Side-chain edits in a minibinder against Buchnera oligoribonuclease

The surface covered by this binder lay on oligoribonuclease from Buchnera aphidicola subsp. Schizaphis graminum. It consisted of a helix near the C-terminus with exposed isoleucine and phenylalanine side chains, the lysine-rich loop preceding it, and a loop from earlier in the chain. The 87-residue minibinder met it with helices 3 and 4 and the loop between them. All structures and binding effects described here were computed, not measured.

Target sequence: MTINNENLIWIDLEMTGLNSEIHRIIEIATVITDTKLNIISEGPVIAIHQKEEHIVIMDEWNTKIHKKNGLIKRVQKSIYNESKAESKTIFFLKKWVPIQSSPICGNSVYQDRKFLARYMPNLENYFHYRCIDVSTIKELVNRWCPSFKKIKKQNHTALEDIHESIIELNFYKKIFFDTIKYSK

Starting binder: GYARTFAREMYETAMRKGTNPEFLRKVREAYERYLADPEPDSDDALLGFIASVFLAAAKLGENDVIDSDDLRRIFAAGRAAAEAERQ

Structure prediction before any mutation:
């Protein structure tokens, strides 16, 4: 196990909704990969306790999904608040990646970054300001290779969503990027 | 058809090139689940198999087993199978 400034930090948050002004983080997961997208280590998967008033404002779709996957029960039982979850996550990241070395990696990560900036600012600052957003590559594939079959995404836990993002990017890497021969 | 040929070629490539016993076991299990799917010709069944293989590779450090040349060949085999059926 060694710290490597080229390692990538993958993150996914589950939230009570999409508006960081009124909605809250209810789950966080992180995964470390190398540049070939091999998973080096999976971080703690933390359900984050939130007051009932924040849970009840979820729309019907989010309520149904988070109940079905068992997240609501984990949130209700959790001993982790946002600050404790942030600290535990940063402790994990320090083992693998120096501060401000990795872009924030995932799917639609600008949304995750907004929530981090508001509720977990020390973790937000741990990432380099750039991102690797798999949804950007997906949008390009949709426009440039419209007949290409897309991986369907189900509503999953944060860790499962990270796994799907890594798989999706690896698929794009092998099909579209690894085929490019580049002289030194 | 397309899906069955694609899945078979990916499975055979992984089994031929893989050396990690746990990776080989996970790929074999994923292929058995694919063959047991009630709609093995469906895109959903195929994509589920592909996702299982890629996840196993990522977790076990085996992302290099199925390389880009392999993947291109596997796509070509699937297209050829679909073309032959159309005739």
């Amino acid at each position: 196990m060694t710290i490597n400034n080229e390692n990538l930090i993958w993150i996914d948050l589950e939230m009570t909704g999409l508006n960081s002004e009124i909605h809250r983080i209810i789950e966080i997961a992180t995964v470390i990969t190398d540049t070939k997208l091999n998973i080096i280590s999976e971080g703690p998967v933390i359900a984050i306790h939130q007051k009932e008033e924040h849970i009840v404002i979820m729309d019907e779709w989010n309520t149904k999904i988070h109940k079905k996957n068992g997240l609501i029960k984990r949130v209700q039982k959790s001993i982790y608040n946002e600050s404790k979850a942030e600290s535990k996550t940063i402790f994990f990241l320090k083992k693998w990646v120096p501060i401000q070395s990795s872009p924030i990696c995932g799917n639609s990560v600008y949304q995750d970054r907004k929530f981090l900036a508001r509720y977990m600012p020390n973790l937000e600052n741990y990432f380099h300001y750039r991102c690797i957003d798999v949804s950007t590559i997906k949008e390009l594939v949709n426009r440039w290779c419209p007949s290409f079959k897309k991986i369907k995404k189900q509503n999953h836990t944060a860790l499962e969503d990270i796994h799907e993002s890594i798989i999706e990017l690896n698929f794009y890497k092998k099909i579209f990027f690894d085929t490019i021969k580049y002289s030194k | 058809g397309y899906a069955r040929t694609f899945a078979r070629e990916m499975y055979e490539t992984a089994m031929r090139k893989g050396t990690n016993p746990e990776f080989l076991r996970k790929v074999r299990e994923a292929y058995e689940r694919y063959l047991a799917d009630p709609e093995p010709d469906s895109d959903d069944a195929l994509l589920g198999f592909i996702a299982s293989v890629f996840l196993a590779a990522a977790k076990l450090g085996e992302n290099d087993v199925i390389d880009s040349d392999d993947l291109r060949r596997i796509f070509a085999a699937g297209r050829a199978a679909a073309e032959a059926e159309r005739q």

Each round edited the working design, meaning the best variant up to that point. Target residues are labelled as such, and all others belong to the binder.

Round 1 made N63S in the loop after helix 3, where the asparagine hydrogen-bonded to target K36, L37, N38, N170 and K174. The modelled interaction probably got weaker, so N63 stayed. Serine kept bonds to target N38 and K174 but lost the rest, suggesting that it was too short to bridge the target's loop and helix as fully.

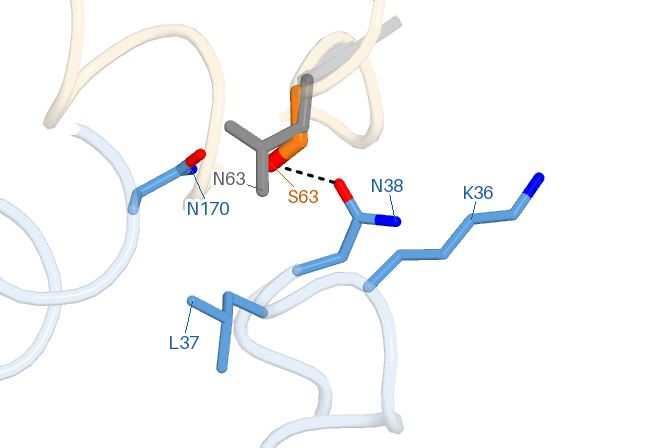
N63S beside target K36, L37, N38 and N170, with the old side chain gray, the new one orange and target residues blue. In every panel, a dashed line is a polar contact in that particular model; the discussion ignores those that don't recur across predictions.

Round 2 tried A58M/R72H. On helix 3, A58 touched target I39 and shared a backbone hydrogen bond with it, while R72 on helix 4 rested against target T179. Predicted affinity increased greatly, and both edits entered the working design. Methionine kept the backbone bond and reached target L37, I39, I166, I167 and N170, apparently filling a largely hydrophobic hollow. Histidine lay against target I175 and hydrogen-bonded to its backbone. Either edit could have supplied much of the gain.

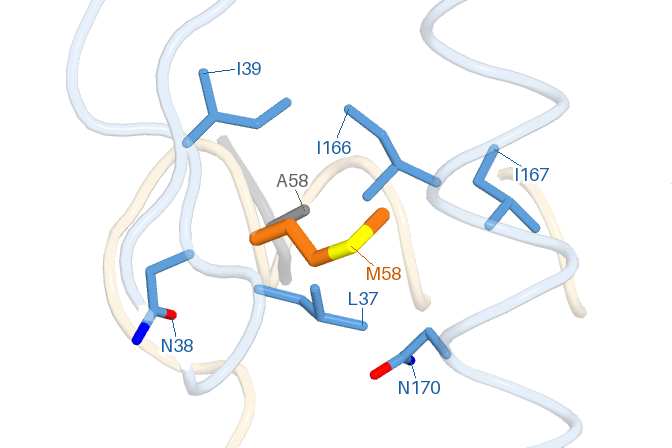
A58M among target L37, I39, I166, I167 and N170.

Round 3 combined F54G/H72R. The F54 ring on helix 3 covered target F171 and K174, and H72 held target I175. The pair was predicted to be deleterious and was dropped. Glycine only grazed target I167, and arginine returned to target T179. Losing both a broad hydrophobic contact and a hydrogen bond to the target backbone offered a reasonable explanation, and glycine also tends to destabilize helices.

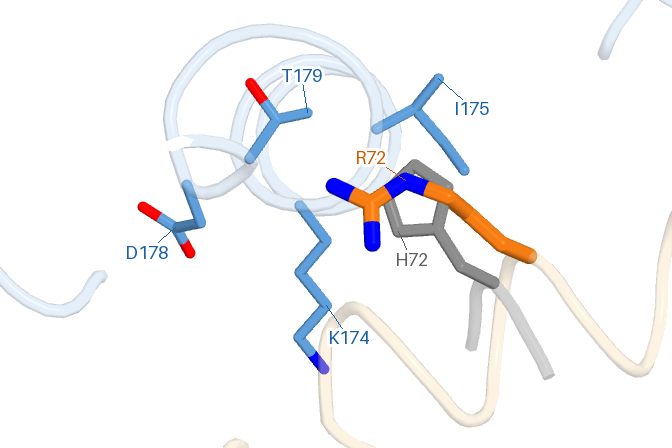
H72R with target K174, I175, D178 and T179.

In round 4, M15L/H72R changed a helix 1 methionine with no steady target contact, along with the histidine on target I175. By the model, this variant was far less likely to bind, and it was discarded. It could not be placed on the target with confidence, so no new contacts could be interpreted. M15L might have disturbed the binder's own fold, but its effect was not separated from that of H72R.

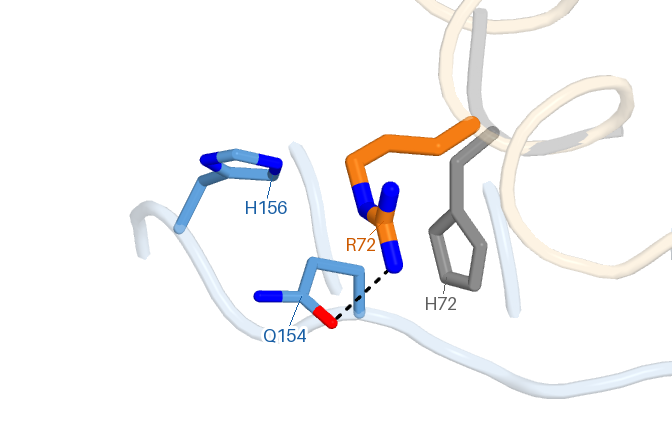
H72R near target Q154 and H156, with the old binder laid onto the new pose.

Round 5 introduced A51K on helix 3, where alanine touched target I167. The modelled interaction got stronger, and K51 was carried forward. Lysine kept that contact, formed a salt bridge with target E164 and hydrogen-bonded to the backbone of target K152. A longer side chain with a polar tip seemed to suit this border between hydrophobic and polar surface, though the contacts did not show which interaction mattered.

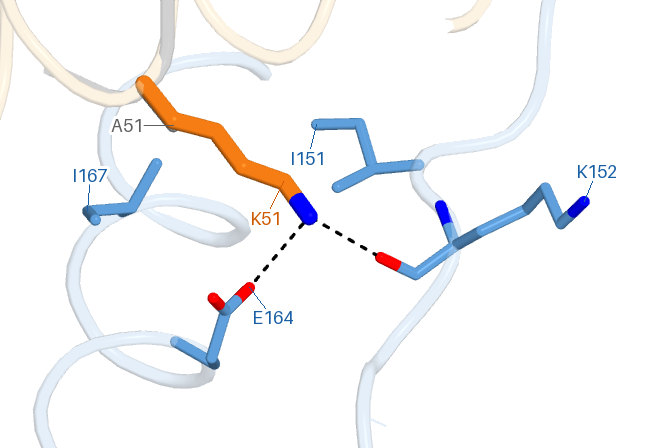
A51K alongside target I151, K152, E164 and I167.

Round 6 tested F54M, replacing a ring that now lay against target I167, F171 and K174. The edit was predicted to be neutral, and F54 remained. Methionine retained only target F171, while D43 and D44 gained salt bridges to target K152 and K153, respectively. A large, flexible hydrophobic residue could apparently stand in here, perhaps helped by those adjustments.

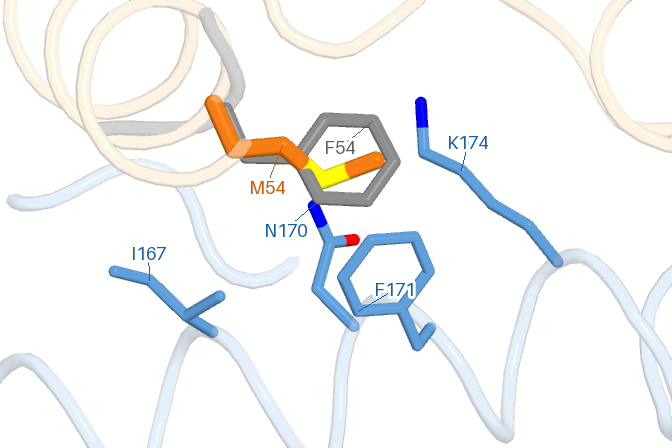
F54M facing target I167, N170, F171 and K174.

Round 7 made F23Y/K51Q. F23 on helix 2 had no lasting target contact, whereas K51 engaged target K152, E164 and I167. Predicted affinity hardly moved, leaving the working design unchanged. Y23 also stayed off the target, and glutamine touched just target I167. The salt bridge therefore looked dispensable, unless F23Y compensated. The contacts did not explain why this variant kept pace when the alanine version had not.

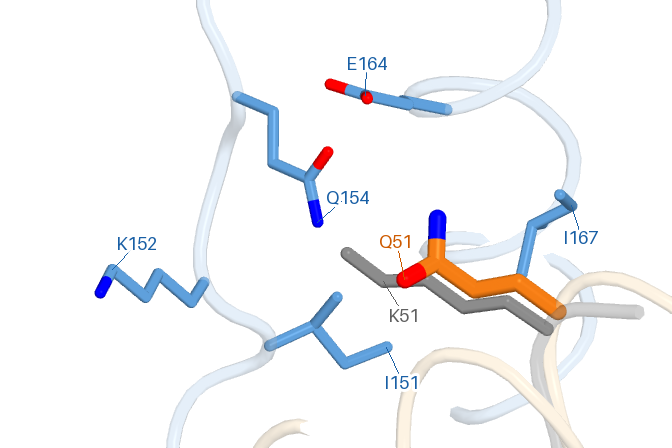
K51Q with target I151, K152, Q154, E164 and I167.

Round 8 applied F54V/G61L to the ring covering target I167, F171 and K174 and to a loop glycine that brushed target N38. Predicted affinity decreased sharply, and neither edit was kept. No reliable binding arrangement emerged. Valine is small and favors helices poorly, and leucine may not have tolerated a loop shape open to glycine, so either could have been responsible.

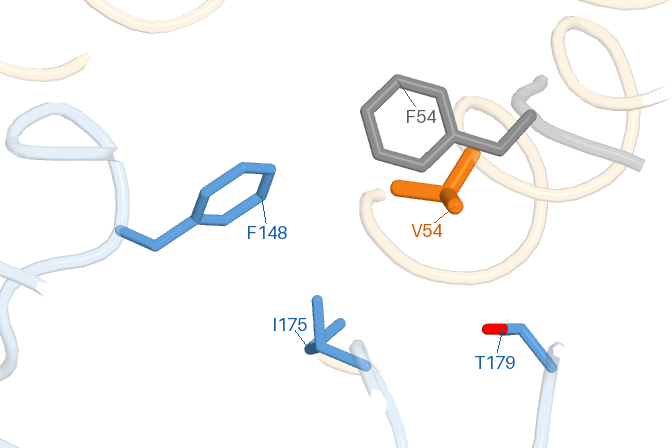
F54V near target F148, I175 and T179, with the old binder superimposed on the new pose.

Round 9 tried F54I/D64Q. F54 contacted target I167, F171 and K174, and the loop residue D64 formed a salt bridge with target K36. The modelled interaction got weaker, so the pair was set aside. Isoleucine met target I167, N170 and F171, while glutamine merely skimmed target N38. A poorer fit of the branched side chain, the lost charge pair, or both might have accounted for it.

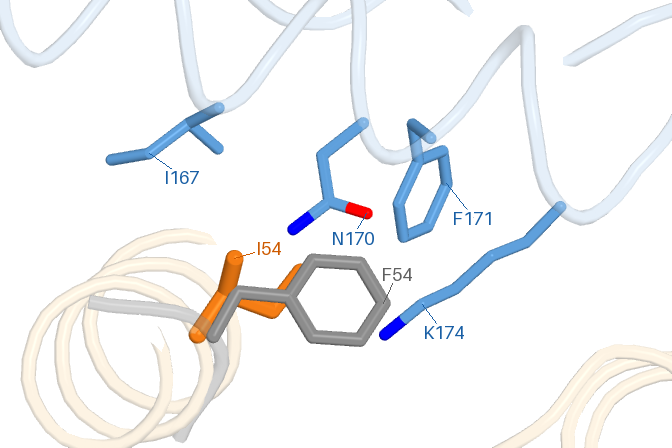
F54I against target I167, N170, F171 and K174.

In round 10, M58L altered the methionine nestled among target L37, I39, I166, I167 and N170. The model found the variant about as likely to bind, and M58 stayed. Leucine contacted target I39, H163, I166 and I167, although the backbone bond to target I39 and several K51 contacts disappeared. Hydrophobic bulk seemed to matter more here than the exact shape.

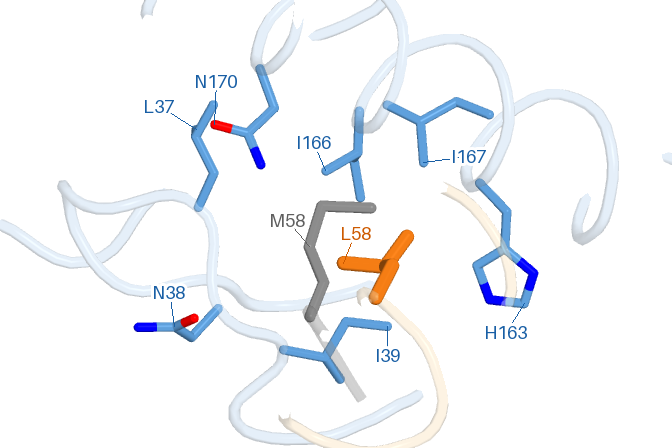
M58L among target L37, I39, H163, I166, I167 and N170.

Round 11 made L71A on helix 4, where leucine leaned on target F171, K174 and I175. Predicted affinity was essentially unchanged, and the edit was not adopted. Alanine scarcely reached target K174 and I175, but S68 gained a bond to the backbone of target D178, and D69 met target I180. Either these offset the loss or the leucine had contributed less than its contacts suggested.

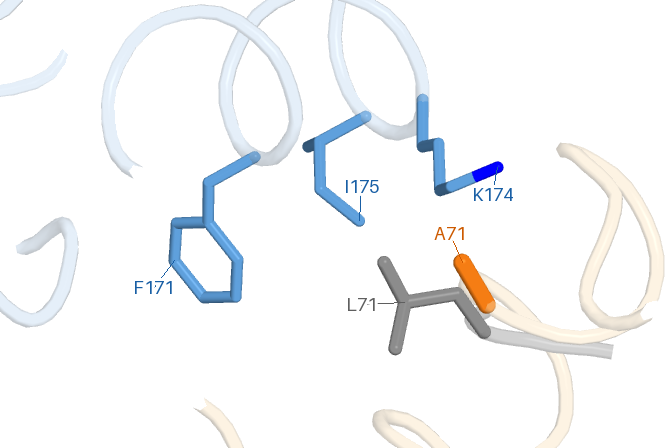
L71A opposite target F171, K174 and I175.

Round 12 tested H72L, replacing the histidine that rested on target I175 and bonded to its backbone. This was predicted to be deleterious, so H72 was retained. Leucine made only a glancing contact with target T179. The bond from S68 to the backbone of target K174 also went, as did the D64 salt bridge. Since a leucine side chain cannot hydrogen-bond, the result suggested that histidine helped fasten helix 4 to the end of the target helix.

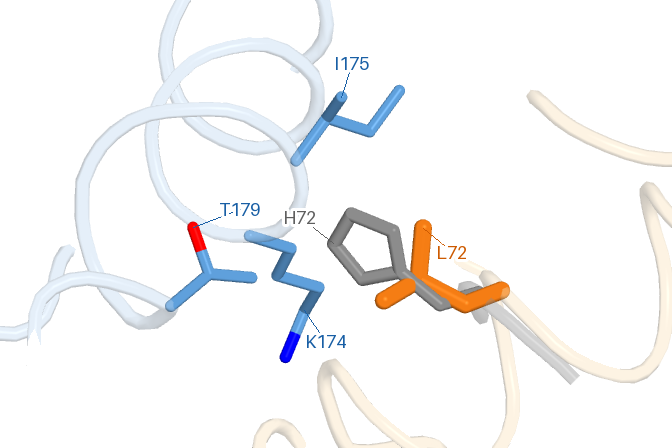
H72L beside target K174, I175 and T179.

Round 13 put K51H at the lysine that reached target K152, E164 and I167. The modelled interaction was about as strong as before, and the working design kept lysine. Histidine touched target E164 and I167 and replaced the salt bridge with a hydrogen bond. As with glutamine, a sizeable polar residue appeared sufficient without a full positive charge.

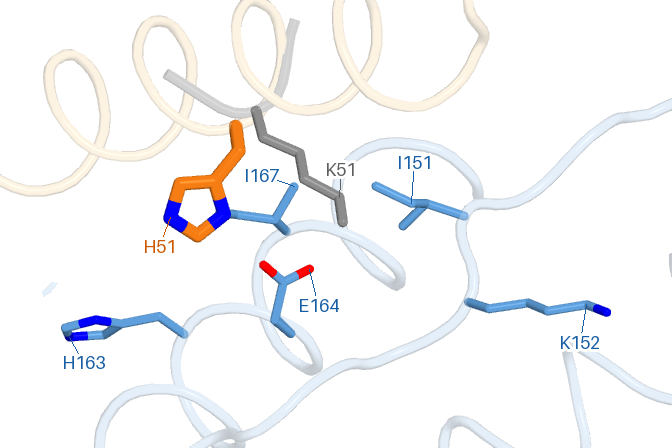
K51H with target I151, K152, H163, E164 and I167.

In round 14, D64Y replaced the aspartate paired with target K36. The change was predicted to be neutral and was not carried forward. Tyrosine found no steady partner, implying that the salt bridge was worth little, as is common for exposed charge pairs. That made F54I the likelier cause of the round 9 result, although D64Q was never tested alone.

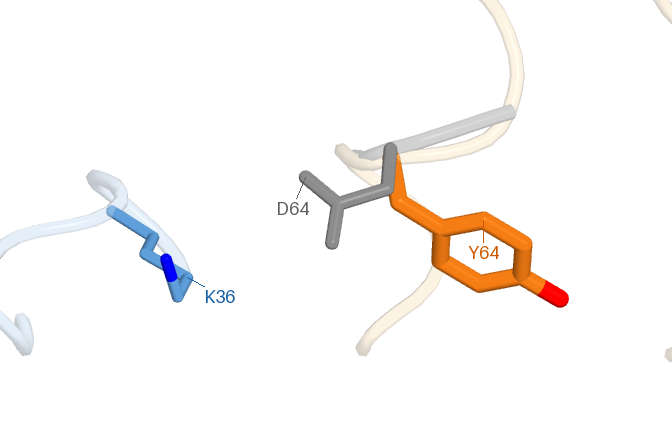
D64Y near target K36.

Round 15 combined F54M/S68A. F54 covered target I167, F171 and K174, while S68 on helix 4 bonded to the backbone of target K174 and touched target D178. Predicted affinity decreased, and both edits were dropped. Methionine contacted target I167 and F171, and alanine sat against target D178 and T179 without the hydrogen bond. Because F54M alone had been neutral, the missing serine hydroxyl was the likely cause, at least in this combination.

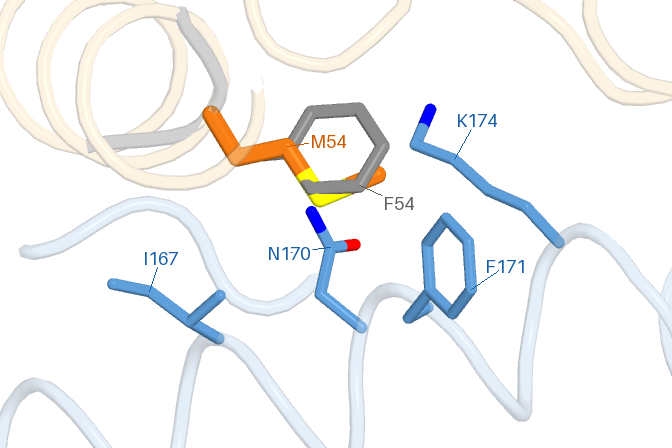
F54M shown with target I167, N170, F171 and K174.

Round 16 tried F54Y, adding a hydroxyl to the ring that lay on target I167, F171 and K174. The variant was less likely to bind, by the model, so phenylalanine stayed. Tyrosine still met target I167 and F171, but nearby K51 lost its close packing against target E164 and I167. The hydroxyl may have been awkward to accommodate on this hydrophobic patch. Lost contact with target K174 could not alone explain it, since the neutral F54M had lost that too.

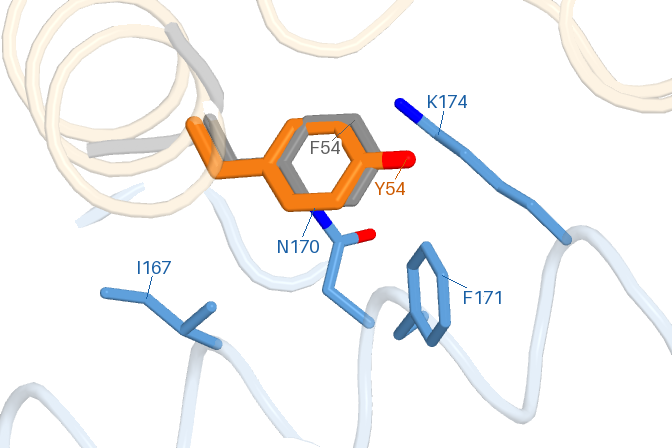
F54Y next to target I167, N170, F171 and K174.

Round 17 made S68Q/L71I. Serine bonded to the backbone of target K174 and touched target D178, and leucine contacted target F171, K174 and I175. The modelled interaction got weaker, and the working design stood. Glutamine hydrogen-bonded to target K174, I175, D178 and T179, yet isoleucine kept only target K174, and H72 no longer nestled against target I175. The added bonds perhaps failed to repay the poorer packing, though neither edit was isolated.

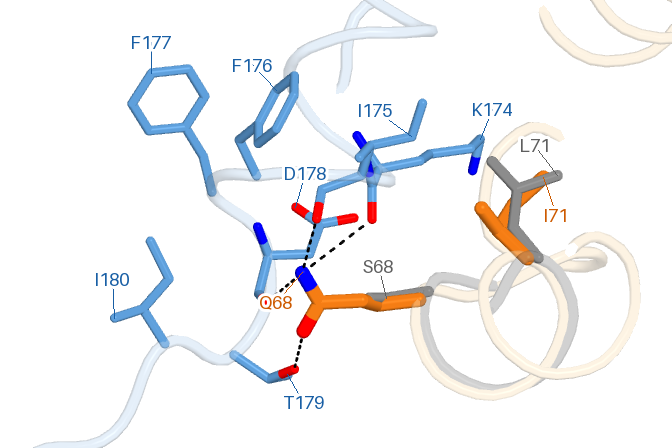
S68Q/L71I along target residues K174 through I180.

Round 18 introduced L47Q/D67T. L47 on helix 3 touched target I151, and D67 in the loop just brushed target K174. The pair was predicted to be beneficial and joined the working design. Glutamine kept contact with target I151 and hydrogen-bonded to the backbone of target K150 and K152, while threonine had no steady target contact. An amide suits the exposed backbone of a loop, which offered a plausible explanation, but a contribution from D67T could not be excluded.

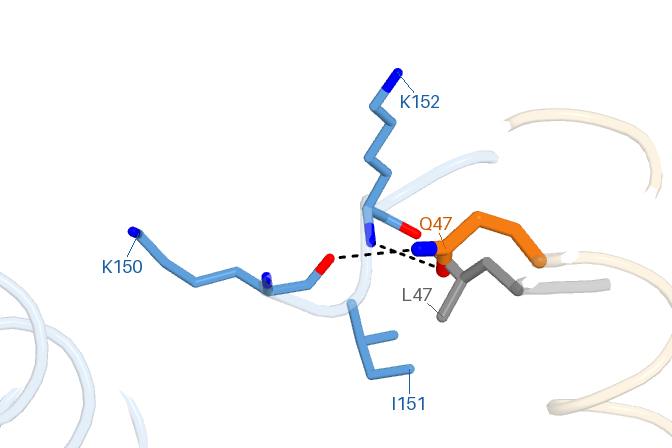
L47Q beside target K150, I151 and K152.

Round 19 tested I50W on helix 3, where isoleucine touched target F171. Predicted affinity increased, and the edit was kept. Tryptophan spanned target I151, I167 and F171. Its broad ring probably covered hydrophobic surface between the target's loop and helix that isoleucine could not reach.

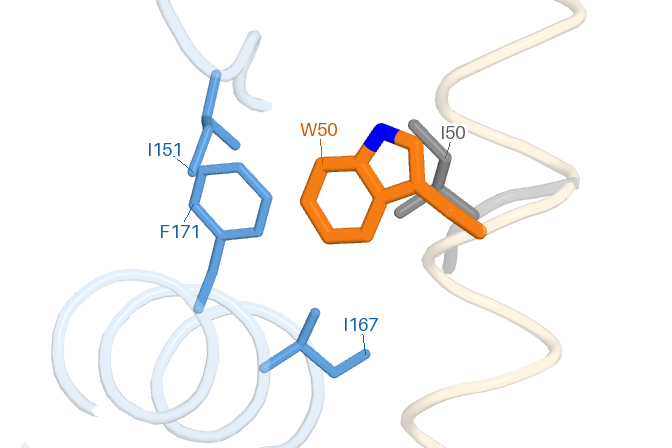
I50W with target I151, I167 and F171.

The best design overall carried L47Q/I50W/A51K/A58M/D67T/R72H. Its modelled interaction was far stronger than that of the starting binder, and its interface was predicted with confidence.

Final binder: GYARTFAREMYETAMRKGTNPEFLRKVREAYERYLADPEPDSDDALQGFWKSVFLAAMKLGENDVITSDDLHRIFAAGRAAAEAERQ

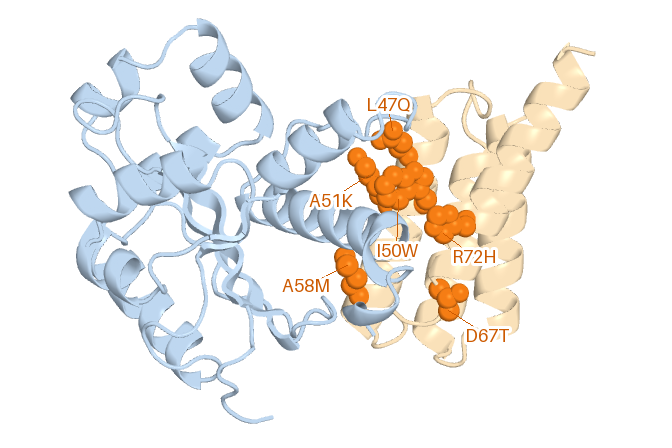
The whole final complex, with the target pale blue, the binder pale orange and side chains that differ from the start as orange spheres.

Taken together, the predictions favored large hydrophobic side chains on helix 3, facing target I39, I151, I166, I167 and F171. That meant tryptophan at binder position 50, phenylalanine or methionine at 54, and methionine or leucine at 58. Beside them, position 51 did better with lysine than alanine and also accepted other sizeable polar residues.

Around that center, the predictions favored side chains that hydrogen-bonded to the target backbone: H72, S68, probably N63, and Q47, which was tested only alongside T67. The D64 salt bridge and the bulk of L71 could each be given up at little predicted cost. The choices they argued against were tyrosine at 54 and leucine at 72 and, on the less direct evidence of paired edits, glycine or beta-branched residues at 54, alanine or glutamine at 68, and arginine at 72.